The binder covers a patch where helices, a loop and a short strand meet on its target, a putative pre-16S rRNA nuclease from the Microgenomates group. The surface mixes hydrophobic side chains with polar and charged ones.

Target sequence: MKYLGIDFGLRRVGLATSDGELASPLKIIEGKNLKELIKKVLEESMGFDRIVVGMPEGKTGKMVNGFINNLKKHGLEVVEADETLSSREAQSIAVISGVSRKKRKFNDDKAAAIILQNYLDTL

Starting design, a 68-residue minibinder: SLARRLRALARAFDEIRRELPGDPEADRLYREGQRQVAEGTPRGALIALFIYHEMKPLLDEARRRRAQ

The binder's first helix lies along the target's Glu21, Leu22, Gln117, Asn118 and Asp121. Its third helix also meets Leu22 and Gln117, and reaches the target's Ala23, Pro25, Ile93, Lys110 and Ile114.

All structures and outcomes here come from computation, and none from experiment. Each design mutates the incumbent, the best binder so far, and is compared with it.

Q: If you tried serine 1 to asparagine in the binder, what outcome would you anticipate?

A: Essentially no change in predicted binding. The binder's Ser1 hydrogen-bonds to the target's Asp121, backbone to backbone, which asparagine could in principle do too. The mutant's placement is uncertain, so we cannot tell whether it does. The starting design remains the incumbent.

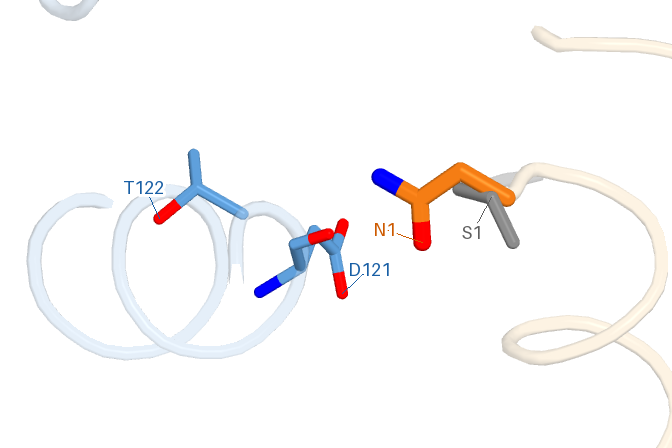
Serine 1 to asparagine, laid onto the earlier pose near the target's Asp121 and Thr122, with the old side chain gray, the new one orange and target residues blue. Throughout, dashed lines are the polar contacts of just the one model drawn; the description keeps to bonds found in a majority of the models.

Q: Do leucine 46 to arginine, leucine 49 to phenylalanine and histidine 53 to lysine together gain affinity?

A: No, they reduce predicted affinity. In the incumbent's third helix, Leu46 rests on the target's Ile93 and Leu49 on its Gln117, while His53 touches its Pro25 and hydrogen-bonds to its Ala23 backbone. New positive charges may suit this partly hydrophobic surface poorly, but no reliable pose shows it. The mutations are dropped.

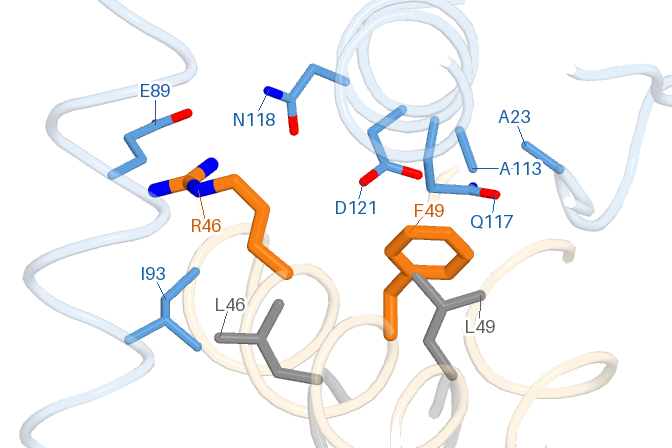
Leucine 49 to phenylalanine and leucine 46 to arginine, with the target's Ile93, Ala113 and Gln117.

Q: Would you keep or drop a design with leucine 46 to arginine, leucine 49 to phenylalanine and phenylalanine 50 to leucine?

A: Either way; predicted binding hardly shifts. This design spares His53 and instead shrinks Phe50, which lies against the target's Ile93 and Ile114. Either difference could explain why it fares better than the previous design, and its pose is also unresolved. The incumbent stays.

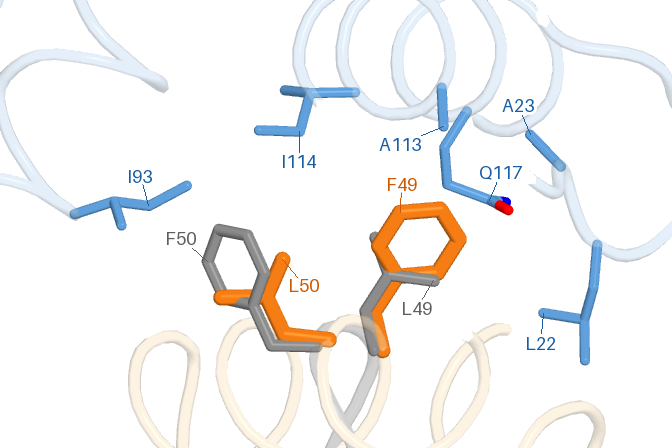
Phenylalanine 50 to leucine and leucine 49 to phenylalanine, laid onto the earlier pose by the target's Ile93, Ile114 and Gln117.

Q: How would you describe the impact of arginine 4 to tyrosine on binding?

A: Negligible, the prediction suggests. Arg4, in the binder's first helix, only grazes the target's Leu120, Asp121 and Leu123, so there may be little to lose. The tyrosine finds no lasting partner, although the binder shifts and brings its Ile51 against the target's Ser97. Arg4 is retained.

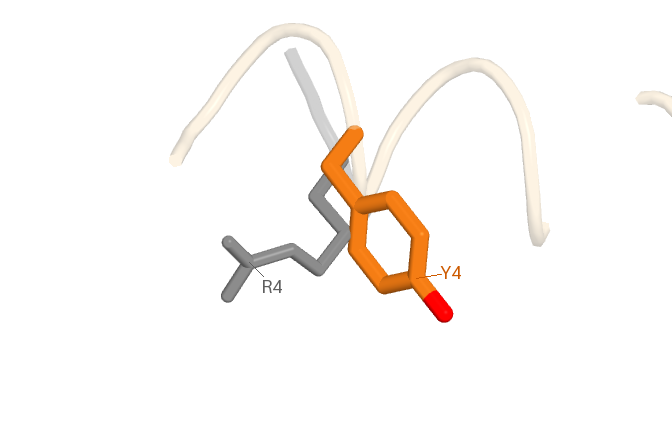
Arginine 4 to tyrosine, with the old binder laid onto the new pose and no target residue near enough to draw.

Q: Which direction does affinity move with phenylalanine 50 to methionine?

A: Sharply upward, in the prediction. Phenylalanine's contacts with the target's Ile93 and Ile114 disappear, and methionine makes no consistent ones of its own. However, the binder resettles, with its Arg4 against the target's Leu123 and its Ala8 against the target's Glu21. Perhaps the rigid ring prevented a better seating that flexible methionine allows. This design becomes the incumbent.

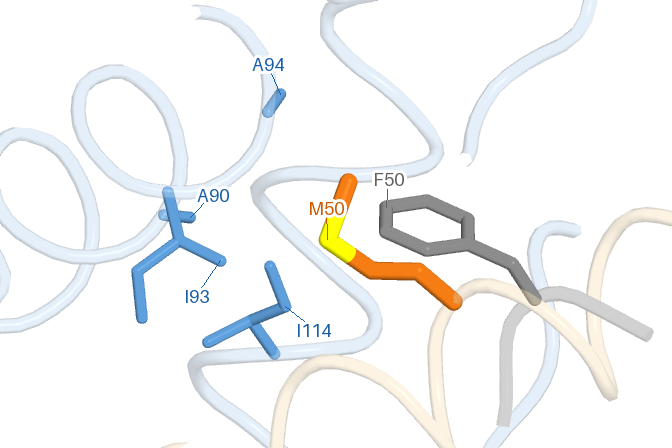
Phenylalanine 50 to methionine, near the target's Ala90, Ile93, Ala94 and Ile114.

Q: Is this binder improved by leucine 46 to methionine, isoleucine 51 to tyrosine and tyrosine 52 to leucine?

A: It appears not; predicted binding worsens greatly. Leu46 now spans the target's Glu89, Ile93 and Ile114, whereas methionine keeps only Ile114. Tyr51 meets the target's Val99 as isoleucine did, but Leu52 scarcely reaches the target's Leu22, which tyrosine covered.

The binder moves, gaining contact between its Glu54 and the target's Ser100. Meanwhile its Ser1 loses the bond to the target's Asp121, and its Arg4 lets go of the target's Leu120 backbone and Leu123. Poorer packing along the third helix may unseat the first. The incumbent stays.

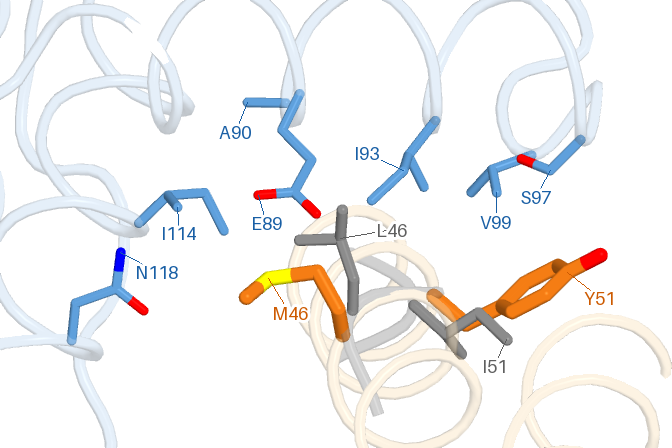
Leucine 46 to methionine and isoleucine 51 to tyrosine, with the target's Glu89, Ile93, Val99 and Ile114.

Q: What would you anticipate from arginine 4 to leucine, alanine 8 to lysine and histidine 53 to leucine?

A: A steep decline in predicted binding. Leucine side chains cannot form hydrogen bonds like those from the binder's Arg4 and His53 to the target backbone at Leu120 and Ala23. Lysine may also crowd the spot where Ala8 fits against the target's Glu21 and Leu22. With no dependable pose, these remain possibilities. None of the mutations is kept.

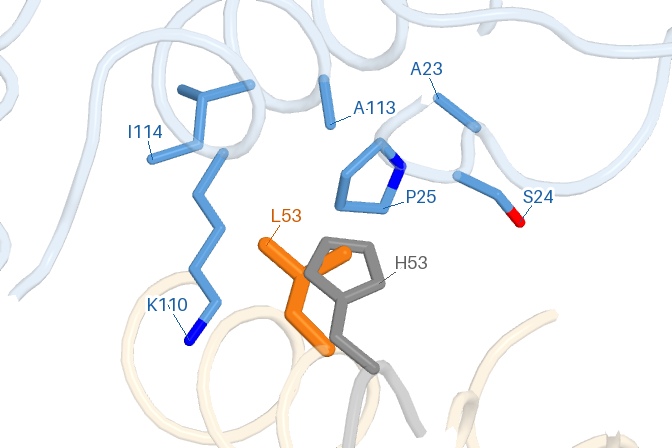
Histidine 53 to leucine, among the target's Ala23, Ser24, Pro25 and Lys110.

Q: Is histidine 53 to isoleucine a gain-of-affinity mutation?

A: No, predicted affinity is about unchanged. Isoleucine gives up histidine's hydrogen bond to the target's Ala23 and its contact with Ser24, but keeps Pro25 and reaches Lys110. Nonpolar packing seems to make up for the bond, which is evidently not essential. The incumbent keeps His53.

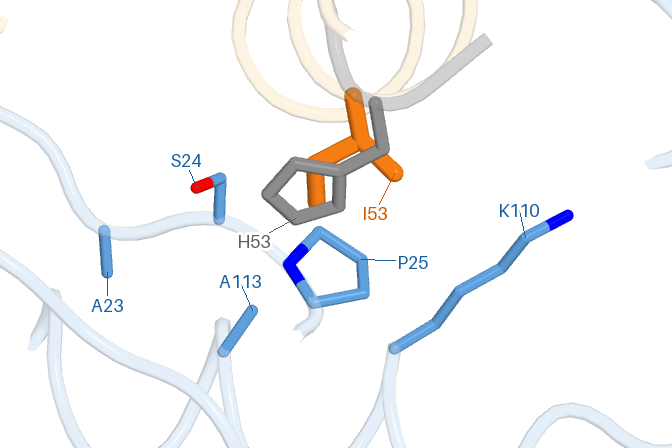
Histidine 53 to isoleucine, beside the target's Ala23, Pro25 and Lys110.

Q: Would you keep or drop arginine 4 to tyrosine on the incumbent carrying Met50?

A: Drop it; predicted binding suffers badly. The mutant cannot be placed with any certainty. The same mutation was neutral in the starting design, but Arg4 now hydrogen-bonds to the target's Leu120 backbone and leans on its Leu123. The likely lesson is that a new pose can make a peripheral residue important.

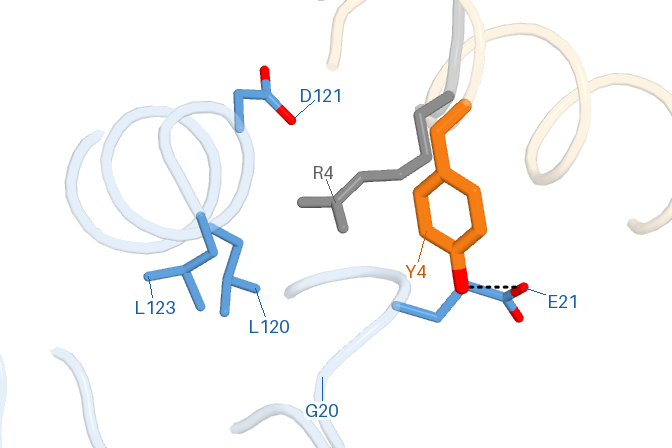
Arginine 4 to tyrosine, near the target's Glu21, Leu120, Asp121 and Leu123.

Q: How would you describe the combined impact of arginine 11 to leucine, glutamate 32 to histidine and lysine 56 to glutamate?

A: Strongly negative for predicted binding. Leucine cannot replace the salt bridge from the binder's Arg11 to the target's Glu21. Glu32, in the second helix, and Lys56, in the third, merely brush the target's Val99 and Ser24 respectively. The bridge is the obvious suspect, but the design has no clear pose and the causes cannot be separated. It is discarded.

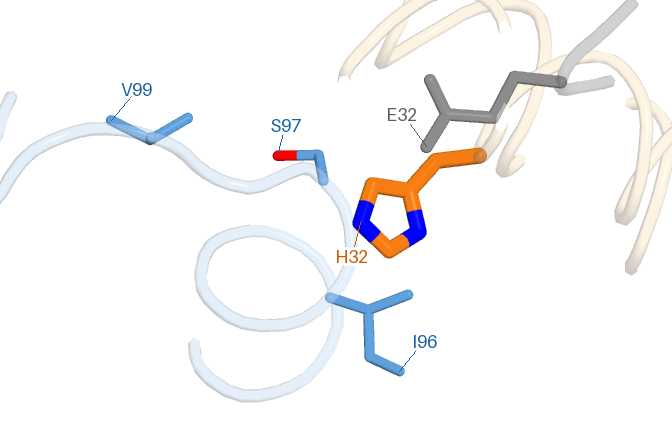
Glutamate 32 to histidine, near the target's Ile96, Ser97 and Val99.

Q: Which direction does affinity move with arginine 11 to histidine?

A: Downward, as modelled. The salt bridge to the target's Glu21 vanishes, and histidine, shorter and mostly uncharged, finds no regular partner. The binder's Arg4 also slips off the target's Leu123. This single mutation suggests that the bridge helps hold the first helix in place. Arg11 stays.

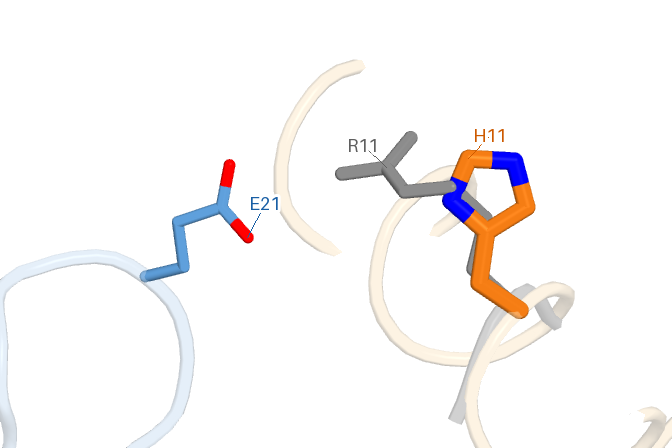
Arginine 11 to histidine, opposite the target's Glu21.

Q: Is this binder improved by isoleucine 16 to tyrosine, glutamine 34 to arginine and histidine 53 to tryptophan?

A: It appears so; predicted binding strengthens. Positions 16 and 34, in the first and second helices, hold no stable target contact before or after. Trp53 preserves the hydrogen bond to the target's Ala23 and the contacts with Ser24 and Pro25, while extending to Lys110, Ala113 and Ile114. The binder's Arg4 also gains a salt bridge with the target's Glu21 and contact with its Asp121.

Tryptophan pairs a ring NH with a broad nonpolar face, which plausibly suits this site, but it is not tested alone and cannot take sole credit. All three mutations enter the new incumbent.

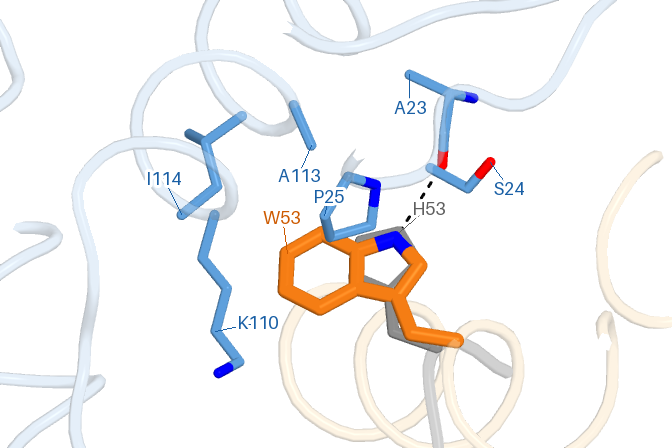
Histidine 53 to tryptophan, among the target's Ala23, Ser24, Pro25, Lys110, Ala113 and Ile114.

Q: If you tried isoleucine 47 to tryptophan, what would you anticipate?

A: Essentially no change in computed binding. Both side chains lie against the target's Ile96 from the third helix, so the extra bulk finds no new partner. The binder's Lys56 gains contact with the target's Ser24, to no clear benefit. Ile47 is retained.

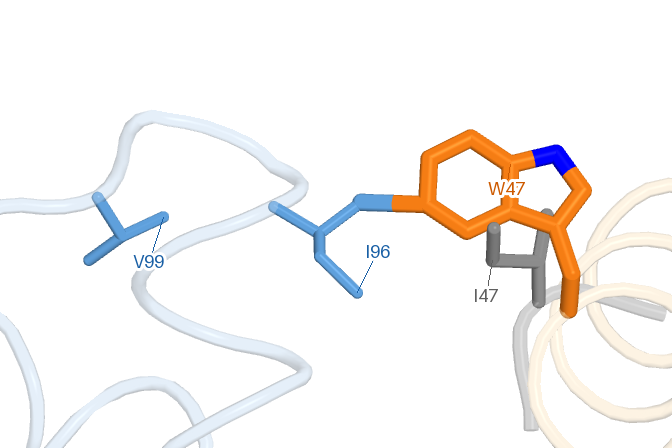
Isoleucine 47 to tryptophan, beside the target's Ile96 and Val99.

Q: Do aspartate 14 to glutamate, aspartate 23 to serine and leucine 59 to arginine together gain affinity?

A: No, predicted affinity holds level. These binder positions, in the first helix, a loop and the third helix, do not engage the target in either form. Elsewhere, the binder's Lys56 meets the target's Ser24, and its Arg4 loses the bridge to the target's Glu21, so that bridge looks dispensable. The incumbent stays.

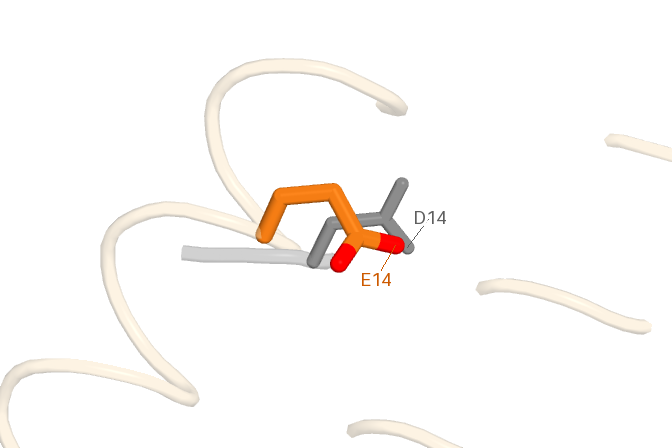
Aspartate 14 to glutamate, with no target residue near enough to draw.

Q: Would you keep or drop a design with alanine 8 to leucine, leucine 49 to isoleucine and glutamate 54 to lysine?

A: Drop it; predicted binding suffers. Locally, little changes: binder position 8 still meets the target's Glu21 and Leu22, position 49 still meets its Gln117, and position 54 has no firm partner either way. Yet the binder's Ser1 and Arg4 lose their hold on the target's Asp121, and Arg4 loses its bond to the target's Leu120. The larger Leu8 might lever the first helix away, though the other mutations could contribute.

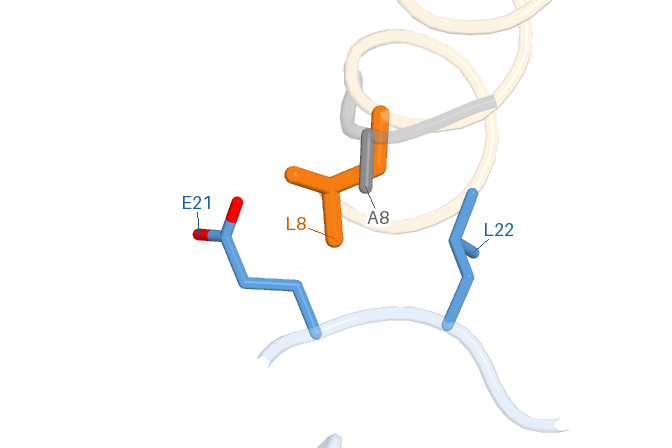
Alanine 8 to leucine, against the target's Glu21 and Leu22.

Q: How would you describe the impact of arginine 4 to isoleucine, leucine 46 to isoleucine and tryptophan 53 to tyrosine?

A: Very negative for modelled binding. Arg4 engages the target's Glu21, Leu120, Asp121 and Leu123, whereas short, nonpolar isoleucine just skims Asp121. Ile46 keeps the target's Ile93 but loses Ser92. Tyr53 retains most of tryptophan's packing, but misses the target's Ile114 and the hydrogen bond to Ala23. Any of these losses could matter, and the incumbent stays.

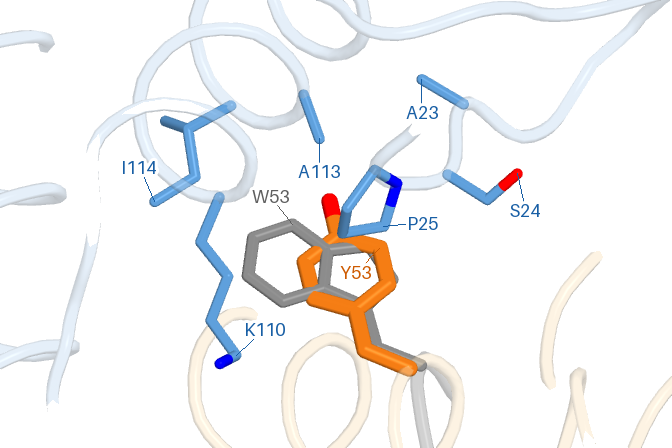
Tryptophan 53 to tyrosine, among the target's Ala23, Pro25, Lys110, Ala113 and Ile114.

Q: Which direction does affinity move with proline 42 to glutamate?

A: Nowhere; predicted affinity stays put. Neither residue settles against the target from this position in the binder's third helix, so the added charge probably has little to act on. Pro42 is retained.

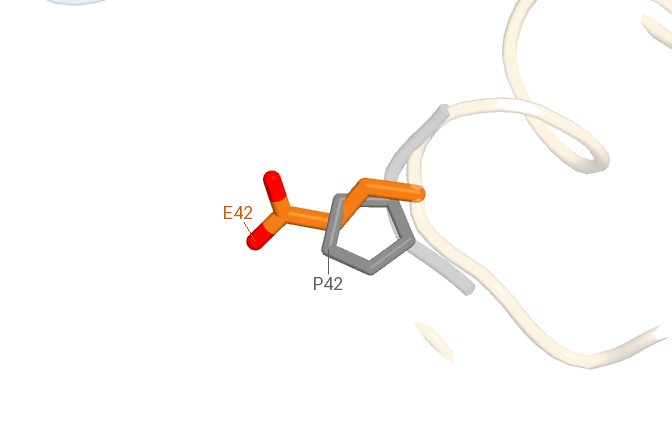
Proline 42 to glutamate, with no target residue near enough to draw.

The best design overall carries phenylalanine 50 to methionine, isoleucine 16 to tyrosine, glutamine 34 to arginine and histidine 53 to tryptophan. It is predicted to bind far better than the start, with a confidently modelled interface.

Final design: SLARRLRALARAFDEYRRELPGDPEADRLYREGRRQVAEGTPRGALIALMIYWEMKPLLDEARRRRAQ

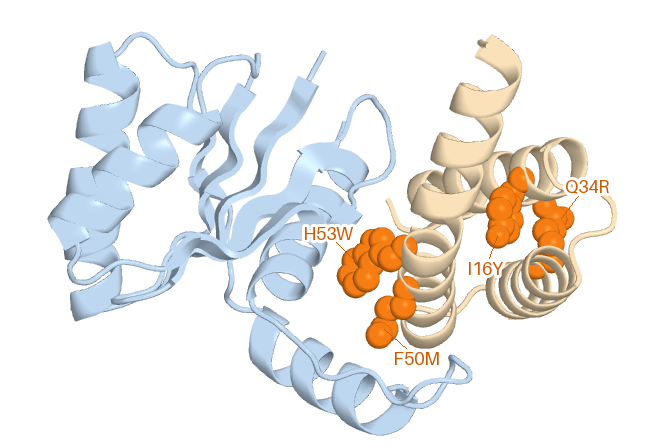
The whole final complex, with the target pale blue, the binder pale orange and side chains that differ from the start as orange spheres.

On the binder's first helix, the predictions favor long, positively charged side chains facing the target's acids. Arg11 pairs with the target's Glu21, and Arg4 reaches its Leu120 backbone, Asp121 and Leu123. Arg5, never mutated, bonds to the target's Asn118 and Asp121. The binder's small Ala8 and hydrophobic Leu9 lie against the target's Leu22.

On the third helix, the predictions favor hydrophobic side chains that fit: Leu46 by the target's Ile93, Ile47 and flexible Met50 by its Ile96, Leu49 by its Gln117 and Tyr52 by its Leu22. At binder position 53, the best design has a large aromatic that bonds to the target's Ala23 backbone and reaches across to its Ile114.

In this pose, the predictions argue against phenylalanine at binder position 50 and against giving up Arg4 or Arg11. Enlarging Ala8 or replacing Leu46 or Tyr52 also looks risky, though that evidence comes only from combined mutations.